A binder at this site faced mixed chemistry: nonpolar side chains on β-strands, interspersed with acidic and basic groups and bordered by charged helices. Covering such a surface means displacing water without leaving buried charges unpaired. The target was a putative bacterial inner membrane protein, and the binder a 120-residue nanobody (VHH).

Target sequence: MTTPCFRYQWDAAKALANRRKHGVSFDVAVGVFRDPLALTIADPAHSETEERWITLGVVPETGLLVVVHTWAEWSENEIDVRMISARRASRREQRDYEGGDL

Starting nanobody: QVQLQESGGGLVQPGGSLRLSCAASGFISSGDALSWVRQAPGEGREWVSSIKYGSGRTFYAKSVKGRFTIARDNVKNTLYLLMDSLKSDDTAVYYCAKISDEDDELHISWGQGTQVTVSS

Predicted starting complex, target first:
């Protein structure tokens, strides 16, 4: 089994601002990458100079999160992720995302 | 608020083609992205393709690049996915999604999905 090594990083000022605005710490939000049902979508608005992605994933006891991040394959099996923003999905977004599946 | 409705799914043989449509109601900003996401039975959701609404720049997952084409019609507010050279692993429910970024807050709206079945 290939086990990628993830390195998470972020701007401390952005992390603080995100926590004040959304009530979500980036330390908690990285949990979306452990959700086996997580969905990662390209962020086309910001993919000109760096690859930006949006990951929707469930973090236990926190719920469905919407995370904007980068994704860089640094070397074989090494992946750098820079966290840009994170928030809880709204009730409407949760219902829309799941379509009532659970 | 935008509402999204997919159509055009159906049963097709391997190697065949389909065109999916996603009708959008409501406002779509030039900075928004429209996306196709699929979910095969018993699997997680997989991103397929995206288009930036204003510029028309397109993005594709490796699994579909060269076979699928995303397009939009700004007059009809409609997103399309043209699927060629279909394979059995393309069998899935296909969802349309709108992704907007207002004040550094991402907002995602989803459609209800349309079934595509590729069977030999």
């Amino acid at each position: 089994m290939t086990t990628p090594c993830f390195r998470y990083q972020w701007d401390a000022a952005k992390a603080l601002a995100n926590r004040r605005k959304h009530g979500v710490s980036f330390d908690v939000a990285v949990g979306v990458f452990r959700d086996p049902l997580a969905l990662t979508i390209a962020d086309p608005a910001h993919s000109e100079t760096e690859e930006r992605w949006i990951t929707l994933g469930v973090v236990p006891e926190t719920g469905l999160l919407v995370v904007v991040h980068t994704w860089a394959e640094w070397s074989e099996n090494e992946i750098d992720v820079r966290m840009i923003s994170a928030r809880r999905a709204s009730r409407r977004e949760q219902r829309d995302y799941e379509g009532g599946d659970l | 608020q935008v509402q999204l409705q997919e159509s055009g799914g159906g049963l097709v043989q391997p190697g065949g083609s389909l065109r999916l449509s996603c009708a959008a109601s409501g406002f779509i900003s030039s900075g928004d992205a429209l996306s196709w996401v699929r979910q095969a039975p018993g699997e997680g959701r997989e991103w397929v393709s995206s288009i930036k609404y204003g510029s028309g720049r397109t993005f594709y997952a490796k699994s579909v690049k060269g076979r699928f084409t995303i397009a939009r019609d700004n007059v009809k507010n409609t997103l399309y996915l043209l699927m060629d050279s279909l394979k059995s692993d393309d069998t899935a429910v296909y969802y349309c999604a709108k992704i907007s970024d207002e004040d550094d807050e991402l907002h995602i709206s989803w459609g209800q999905g349309t079934q595509v079945t590729v069977s030999s």

All structures and binding outcomes here were computed rather than measured. Numbering runs sequentially along each chain, not by an antibody scheme. Mutations were always in the binder, and each candidate was built on and compared with the reference, the best design up to that point. The starting nanobody could not be placed reliably on the target.

## Ala33Phe + Arg57Lys

Judged against the reference, the Ala33Phe + Arg57Lys candidate had a looser predicted hold on the target. It added a ring to CDR1 and exchanged one positive side chain for another in CDR2. Neither design had a dependable pose, so contacts could not explain the loss.

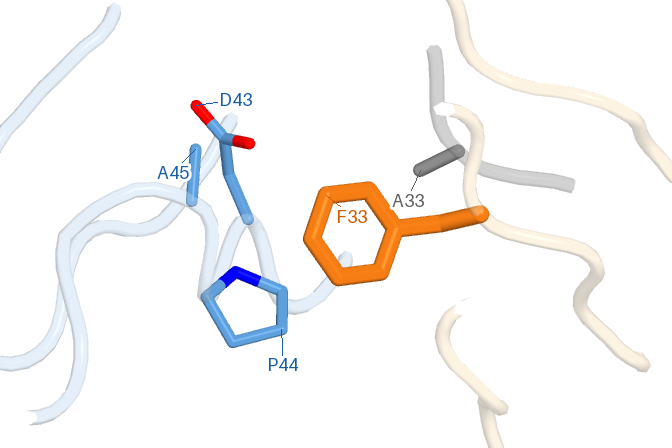
Ala33Phe near target Asp43, Pro44 and Ala45, with the old side chain gray, the new one orange and target residues blue. Throughout, dashed lines are the polar contacts of just the one model drawn; the discussion ignores those that don't recur across predictions.

## Ile99Val

For Ile99Val, predicted affinity was lower than the reference's. This CDR3 side chain lost one carbon, but the binding geometry remained uncertain and offered no explanation.

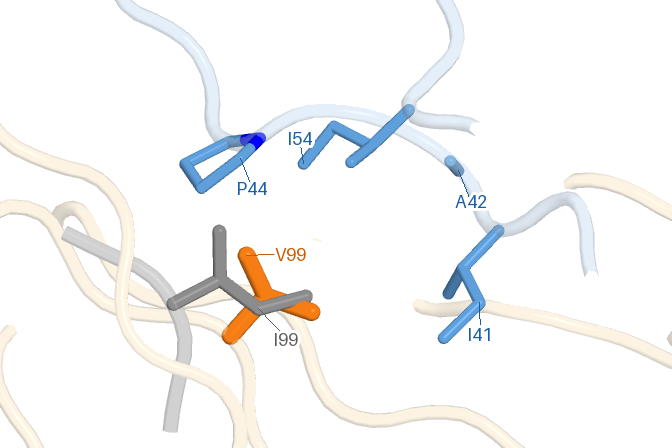
Ile99Val beside target Ile41, Pro44 and Ile54.

## Asp103Ser + His107Asn

Benchmarked against the reference, Asp103Ser + His107Asn ranked lower for predicted binding. CDR3 gave up a negative charge and a ring for two small polar groups, again without a trustworthy complex to interpret.

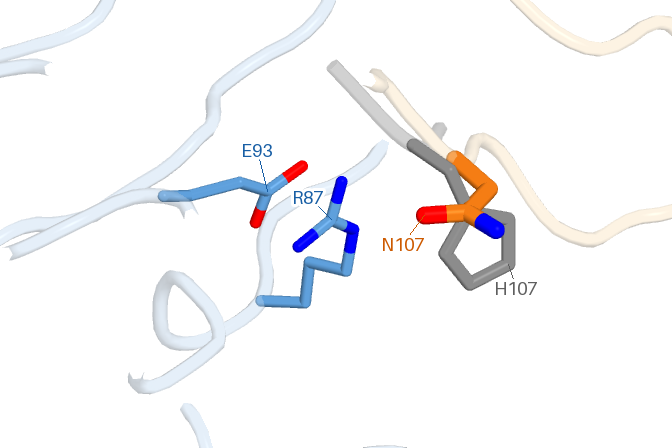
His107Asn near target Arg87 and Glu93.

## His107Trp

His107Trp conferred improved binding in the prediction and became the reference. The nanobody now adopted a well-defined pose, with Trp107 in CDR3 resting against target Arg87 and Glu93. The broad indole probably covered these long side chains better than the smaller, more polar histidine could.

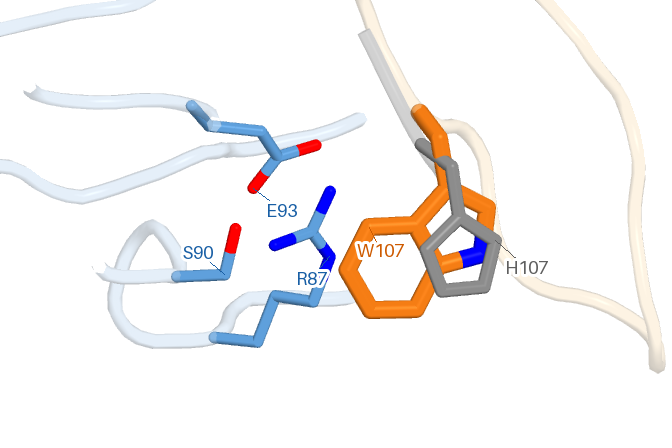
His107Trp with target Arg87, Ser90 and Glu93.

## Ser50Arg

The predicted call on Ser50Arg was sharply reduced binding. Ser50 in CDR2 had only grazed target Ile41 and Ala42, yet with arginine the model no longer settled on a pose. There was probably too little room for a long, charged side chain.

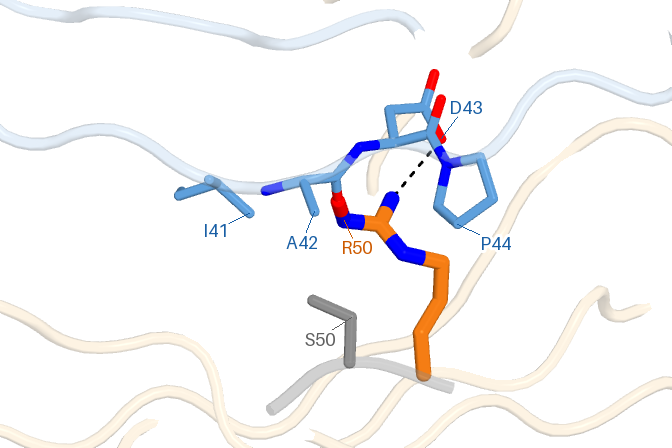
Ser50Arg beside target Ile41, Ala42, Asp43 and Pro44.

## Arg57Lys + Ile108Leu

Incorporating Arg57Lys + Ile108Leu boosted predicted affinity, and both mutations were carried forward. In CDR2, Arg57 had scarcely reached target Glu48, whereas Lys57 lay against it and formed a salt bridge. In CDR3, Leu108 kept isoleucine's contact with target Leu56 and its backbone hydrogen bond to target Glu93, while its differently branched side chain also reached target Ile54. Binder Tyr95 gained contact with target Leu102. Either the charge pair or the added nonpolar packing could have been responsible.

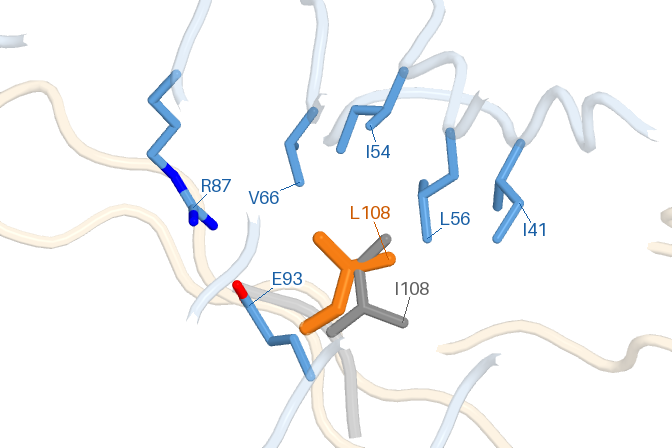
Ile108Leu among target Ile41, Ile54, Leu56 and Glu93.

## Ser50Phe

Compared with the reference, the Ser50Phe candidate's modelled hold was far looser. Serine's light contact with target Ile41 and Ala42 gave way to an unresolved placement. A nonpolar ring thus fared like arginine, suggesting that size was the obstacle.

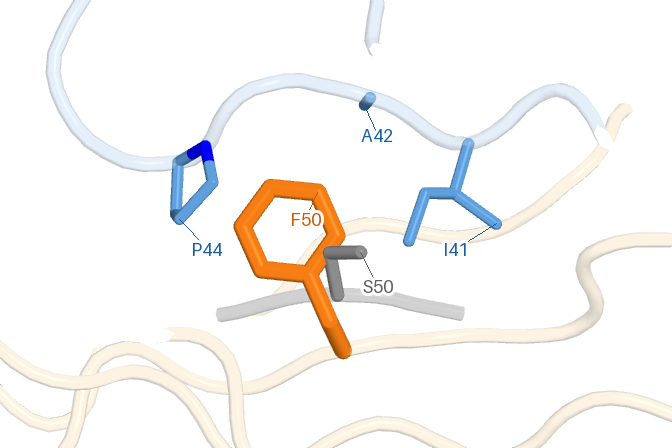
Ser50Phe beside target Ile41, Ala42 and Pro44.

## Glu105Gln

With Glu105Gln, computed affinity was lower than the reference's. Glu105 in CDR3 had contacted target His22 and formed a salt bridge with target Lys21. The neutral amide stayed against His22 and hydrogen-bonded to target Arg87, but the bridge disappeared, as did the contact between binder Tyr95 and target Leu102. The new hydrogen bond apparently did not repay the lost charge pair.

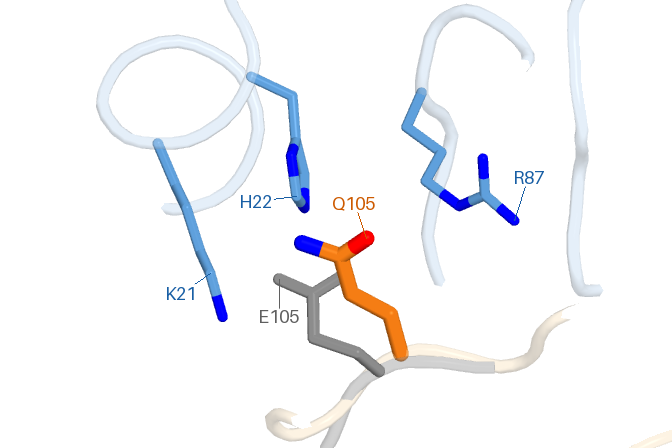
Glu105Gln with target Lys21, His22 and Arg87.

## Leu106Glu

Leu106Glu ranked far below the reference for predicted binding. Leu106 in CDR3 had nestled against target Asp43, Pro44, Ile54 and Val68, with a backbone hydrogen bond to target Arg87. Glutamate left no reliable pose. Burying a carboxylate among nonpolar groups and next to another acid was probably too costly.

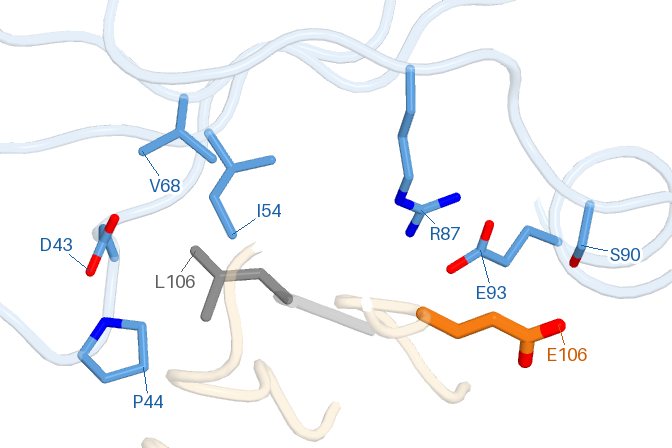
Leu106Glu laid onto the earlier design's pose, among target Asp43, Pro44, Ile54, Val68 and Arg87.

## Ile99Leu + Glu105Asp

Judged against the reference, Ile99Leu + Glu105Asp conferred greatly diminished predicted binding. Ile99 had touched target Ile41, Pro44 and Ile54, of which leucine retained only Ile54. The shorter Asp105 merely brushed target Lys21, His22 and Arg87, and the Lys21 salt bridge passed to binder Asp104.

Elsewhere in the binder, Val37 lost target Ile41, Lys52 lost its hydrogen bond to the target His46 backbone, and Phe59 shifted from His46 to target Pro44. This broad rearrangement could not be assigned to either mutation alone.

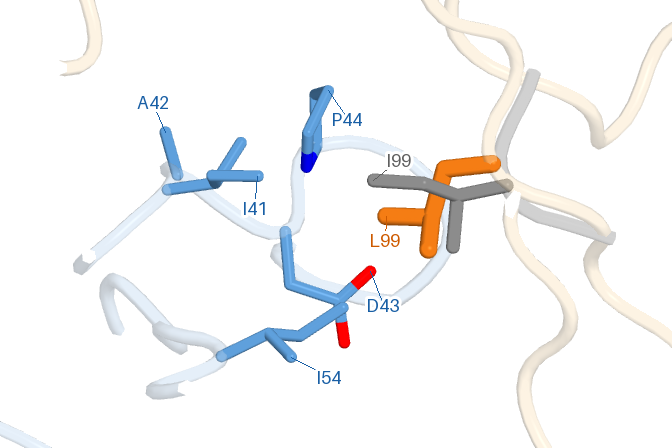
Ile99Leu with target Ile41, Pro44 and Ile54.

## Phe59Arg

For Phe59Arg, the predicted call was enhanced binding, making it the new reference. Phe59 in CDR2 had leaned on target loop residues His46 and Ser47. Arginine instead lay along target Ala42, Glu51 and Trp53 and formed a salt bridge with Glu51. Its long chain and flat, positive tip plausibly suited an acid next to an aromatic ring.

Binder Ser50 gained a hydrogen bond to the target Ala42 backbone and contact with target Pro44, while binder Lys52 traded its target His46 hydrogen bond for a salt bridge with target Asp43. Contacts from binder Ala33 to target Pro44 and binder Tyr95 to target Leu102 were lost.

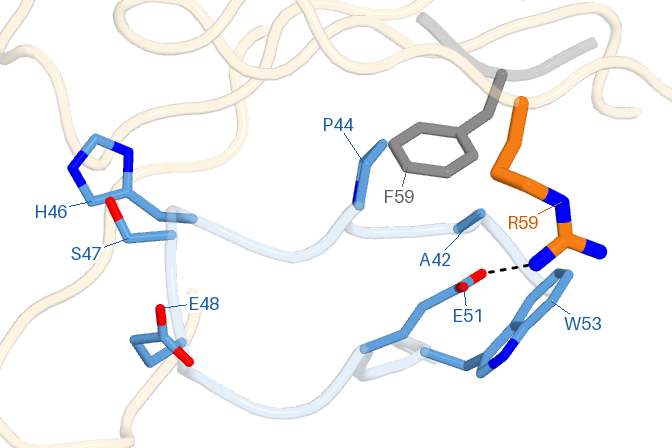
Phe59Arg with target Ala42, His46, Ser47, Glu51 and Trp53.

## Leu106Arg + Trp107Phe

Incorporating Leu106Arg + Trp107Phe left predicted affinity about the same, so the reference was retained. Arg106 preserved leucine's packing with target Ile54 and Val68 and its backbone hydrogen bond to target Arg87, and turned the target Asp43 contact into a salt bridge. Phe107 covered Arg87 as tryptophan had and also touched target Glu93.

Some packing was gained elsewhere, but binder Lys52 lost its own Asp43 bridge, a hydrogen bond to the target Pro44 backbone and contact with target His46. The gains and losses may have cancelled.

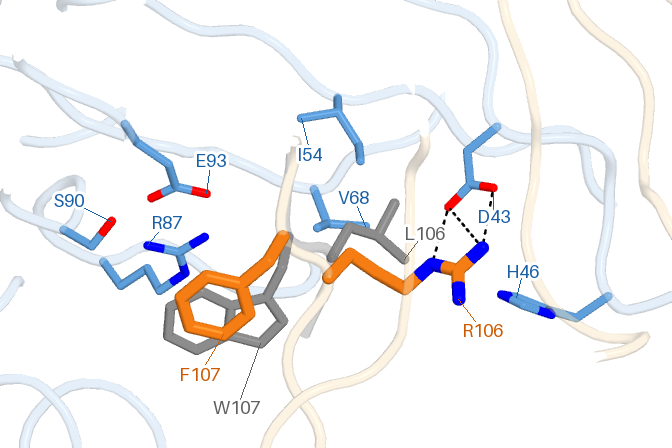
Leu106Arg + Trp107Phe with target Asp43, Ile54, Val68, Arg87 and Glu93.

## Ala33Leu

The Ala33Leu candidate's predicted hold was looser than the reference's. Both side chains touched target Asp43. However, binder Lys52 lost its hydrogen bond to the target Pro44 backbone and its packing with target Pro44 and His46, while binder Arg59 picked up Pro44. Extra bulk in CDR1 may have displaced a useful neighbour.

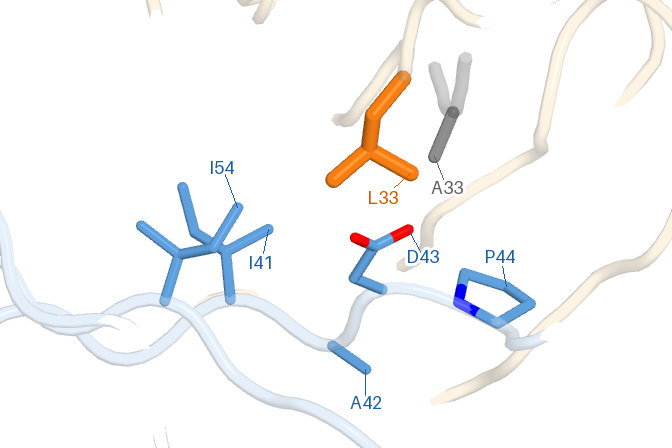
Ala33Leu near target Ala42, Asp43 and Pro44.

## Ser35Arg

For Ser35Arg, expected affinity was far lower than the reference's. Ser35 in CDR1 had made only glancing contact with target Ile41 and Ala42, and the arginine candidate could not be docked with confidence. A large charged group was probably hard to accommodate against this nonpolar stretch.

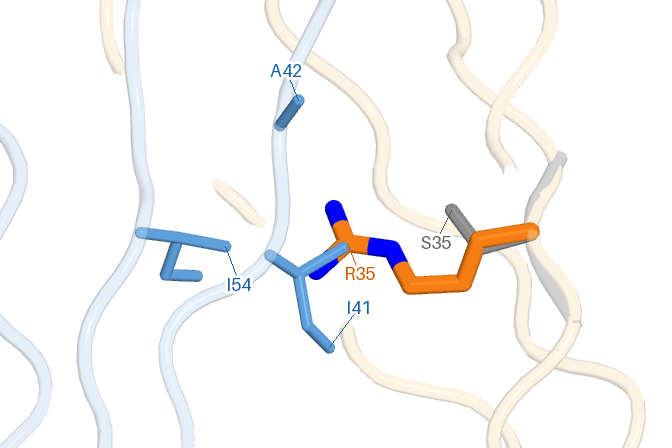
Ser35Arg laid onto the earlier design's pose, beside target Ile41, Ala42 and Ile54.

## Trp107Pro

Benchmarked against the reference, Trp107Pro ranked far lower for computed binding. The ring that had covered target Arg87 was gone, and the pose became uncertain. Proline also restricts the backbone, which may have disturbed the adjacent binder residues Leu106 and Leu108.

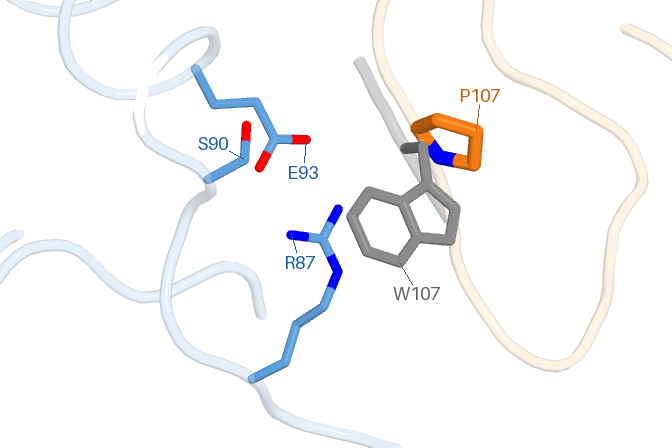
Trp107Pro with target Arg87, Ser90 and Glu93.

## Ser50Tyr

Ser50Tyr conferred much weaker predicted binding than the reference. Serine had fitted against target Ala42 and Pro44 and hydrogen-bonded to the Ala42 backbone, whereas tyrosine yielded no credible placement. Keeping a hydroxyl apparently could not compensate for the bulk of the ring.

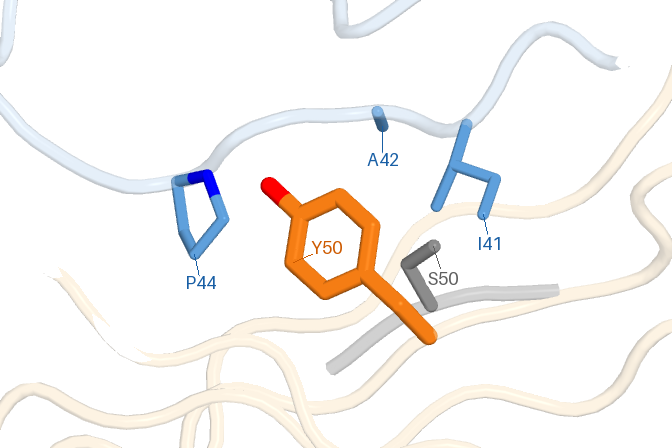
Ser50Tyr beside target Ile41, Ala42 and Pro44.

## Glu105Asp + Trp107Tyr

The predicted call on Glu105Asp + Trp107Tyr was enhanced binding, and both mutations were kept. Like glutamate, Asp105 formed a salt bridge with target Lys21 and hydrogen bonds to target His22 and Ser85. Tyr107 took tryptophan's place against target Arg87. Binder Lys57 lost a hydrogen bond to the target Ser47 backbone, and binder Asp104 lost a salt bridge with target Arg52. These contacts did not explain the gain, and neither mutation was tested alone.

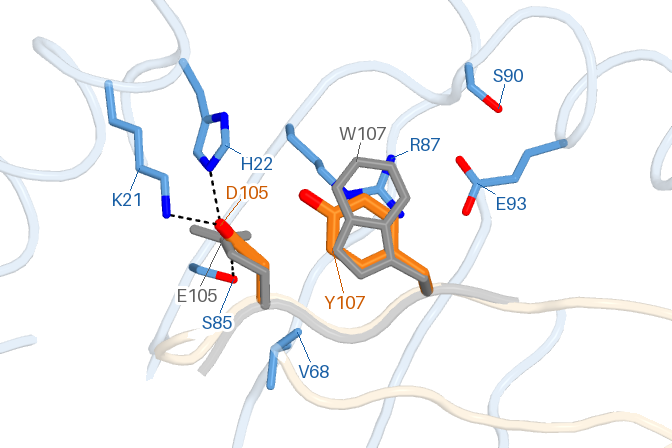
Glu105Asp + Trp107Tyr with target Lys21, His22, Ser85 and Arg87.

## What the predictions favored

The best design overall was this last candidate, which carried Arg57Lys + Phe59Arg + Glu105Asp + His107Tyr + Ile108Leu relative to the start. It had far better predicted binding than the starting nanobody and a confidently modelled interface.

Final nanobody: QVQLQESGGGLVQPGGSLRLSCAASGFISSGDALSWVRQAPGEGREWVSSIKYGSGKTRYAKSVKGRFTIARDNVKNTLYLLMDSLKSDDTAVYYCAKISDEDDDLYLSWGQGTQVTVSS

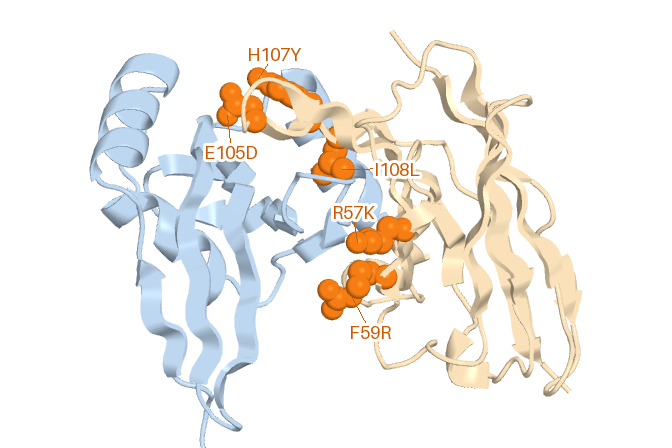
The final complex, with the target pale blue, the binder pale orange and side chains that differ from the start as orange spheres.

In CDR3, the predictions favored an acid at 105 facing target Lys21, a tryptophan or tyrosine at 107 over target Arg87, and leucines at 106 and 108 against the patch formed by target Ile41, Ile54, Leu56 and Val68. Arginine at 106 with phenylalanine at 107 was tolerated. Binder framework residues Val37, Trp47 and Trp110, never mutated, added nonpolar cover around target Ile41.

In CDR2, they favored a small serine at 50 against the target backbone and positive side chains near target acids, with Arg59 meeting Glu51 and the unmutated Lys52 meeting Asp43. The case for Lys57 was less clear, since it was never tested alone and ended up against target Ala45 without its salt bridge.

The predictions disfavored an acid at binder position 106, proline at 107 and loss of the charge at 105, and neither candidate that replaced Ile99 matched its reference. They also consistently favored keeping positions 33, 35 and 50 small, where sparse contact with the target did not appear to mean room for a larger side chain.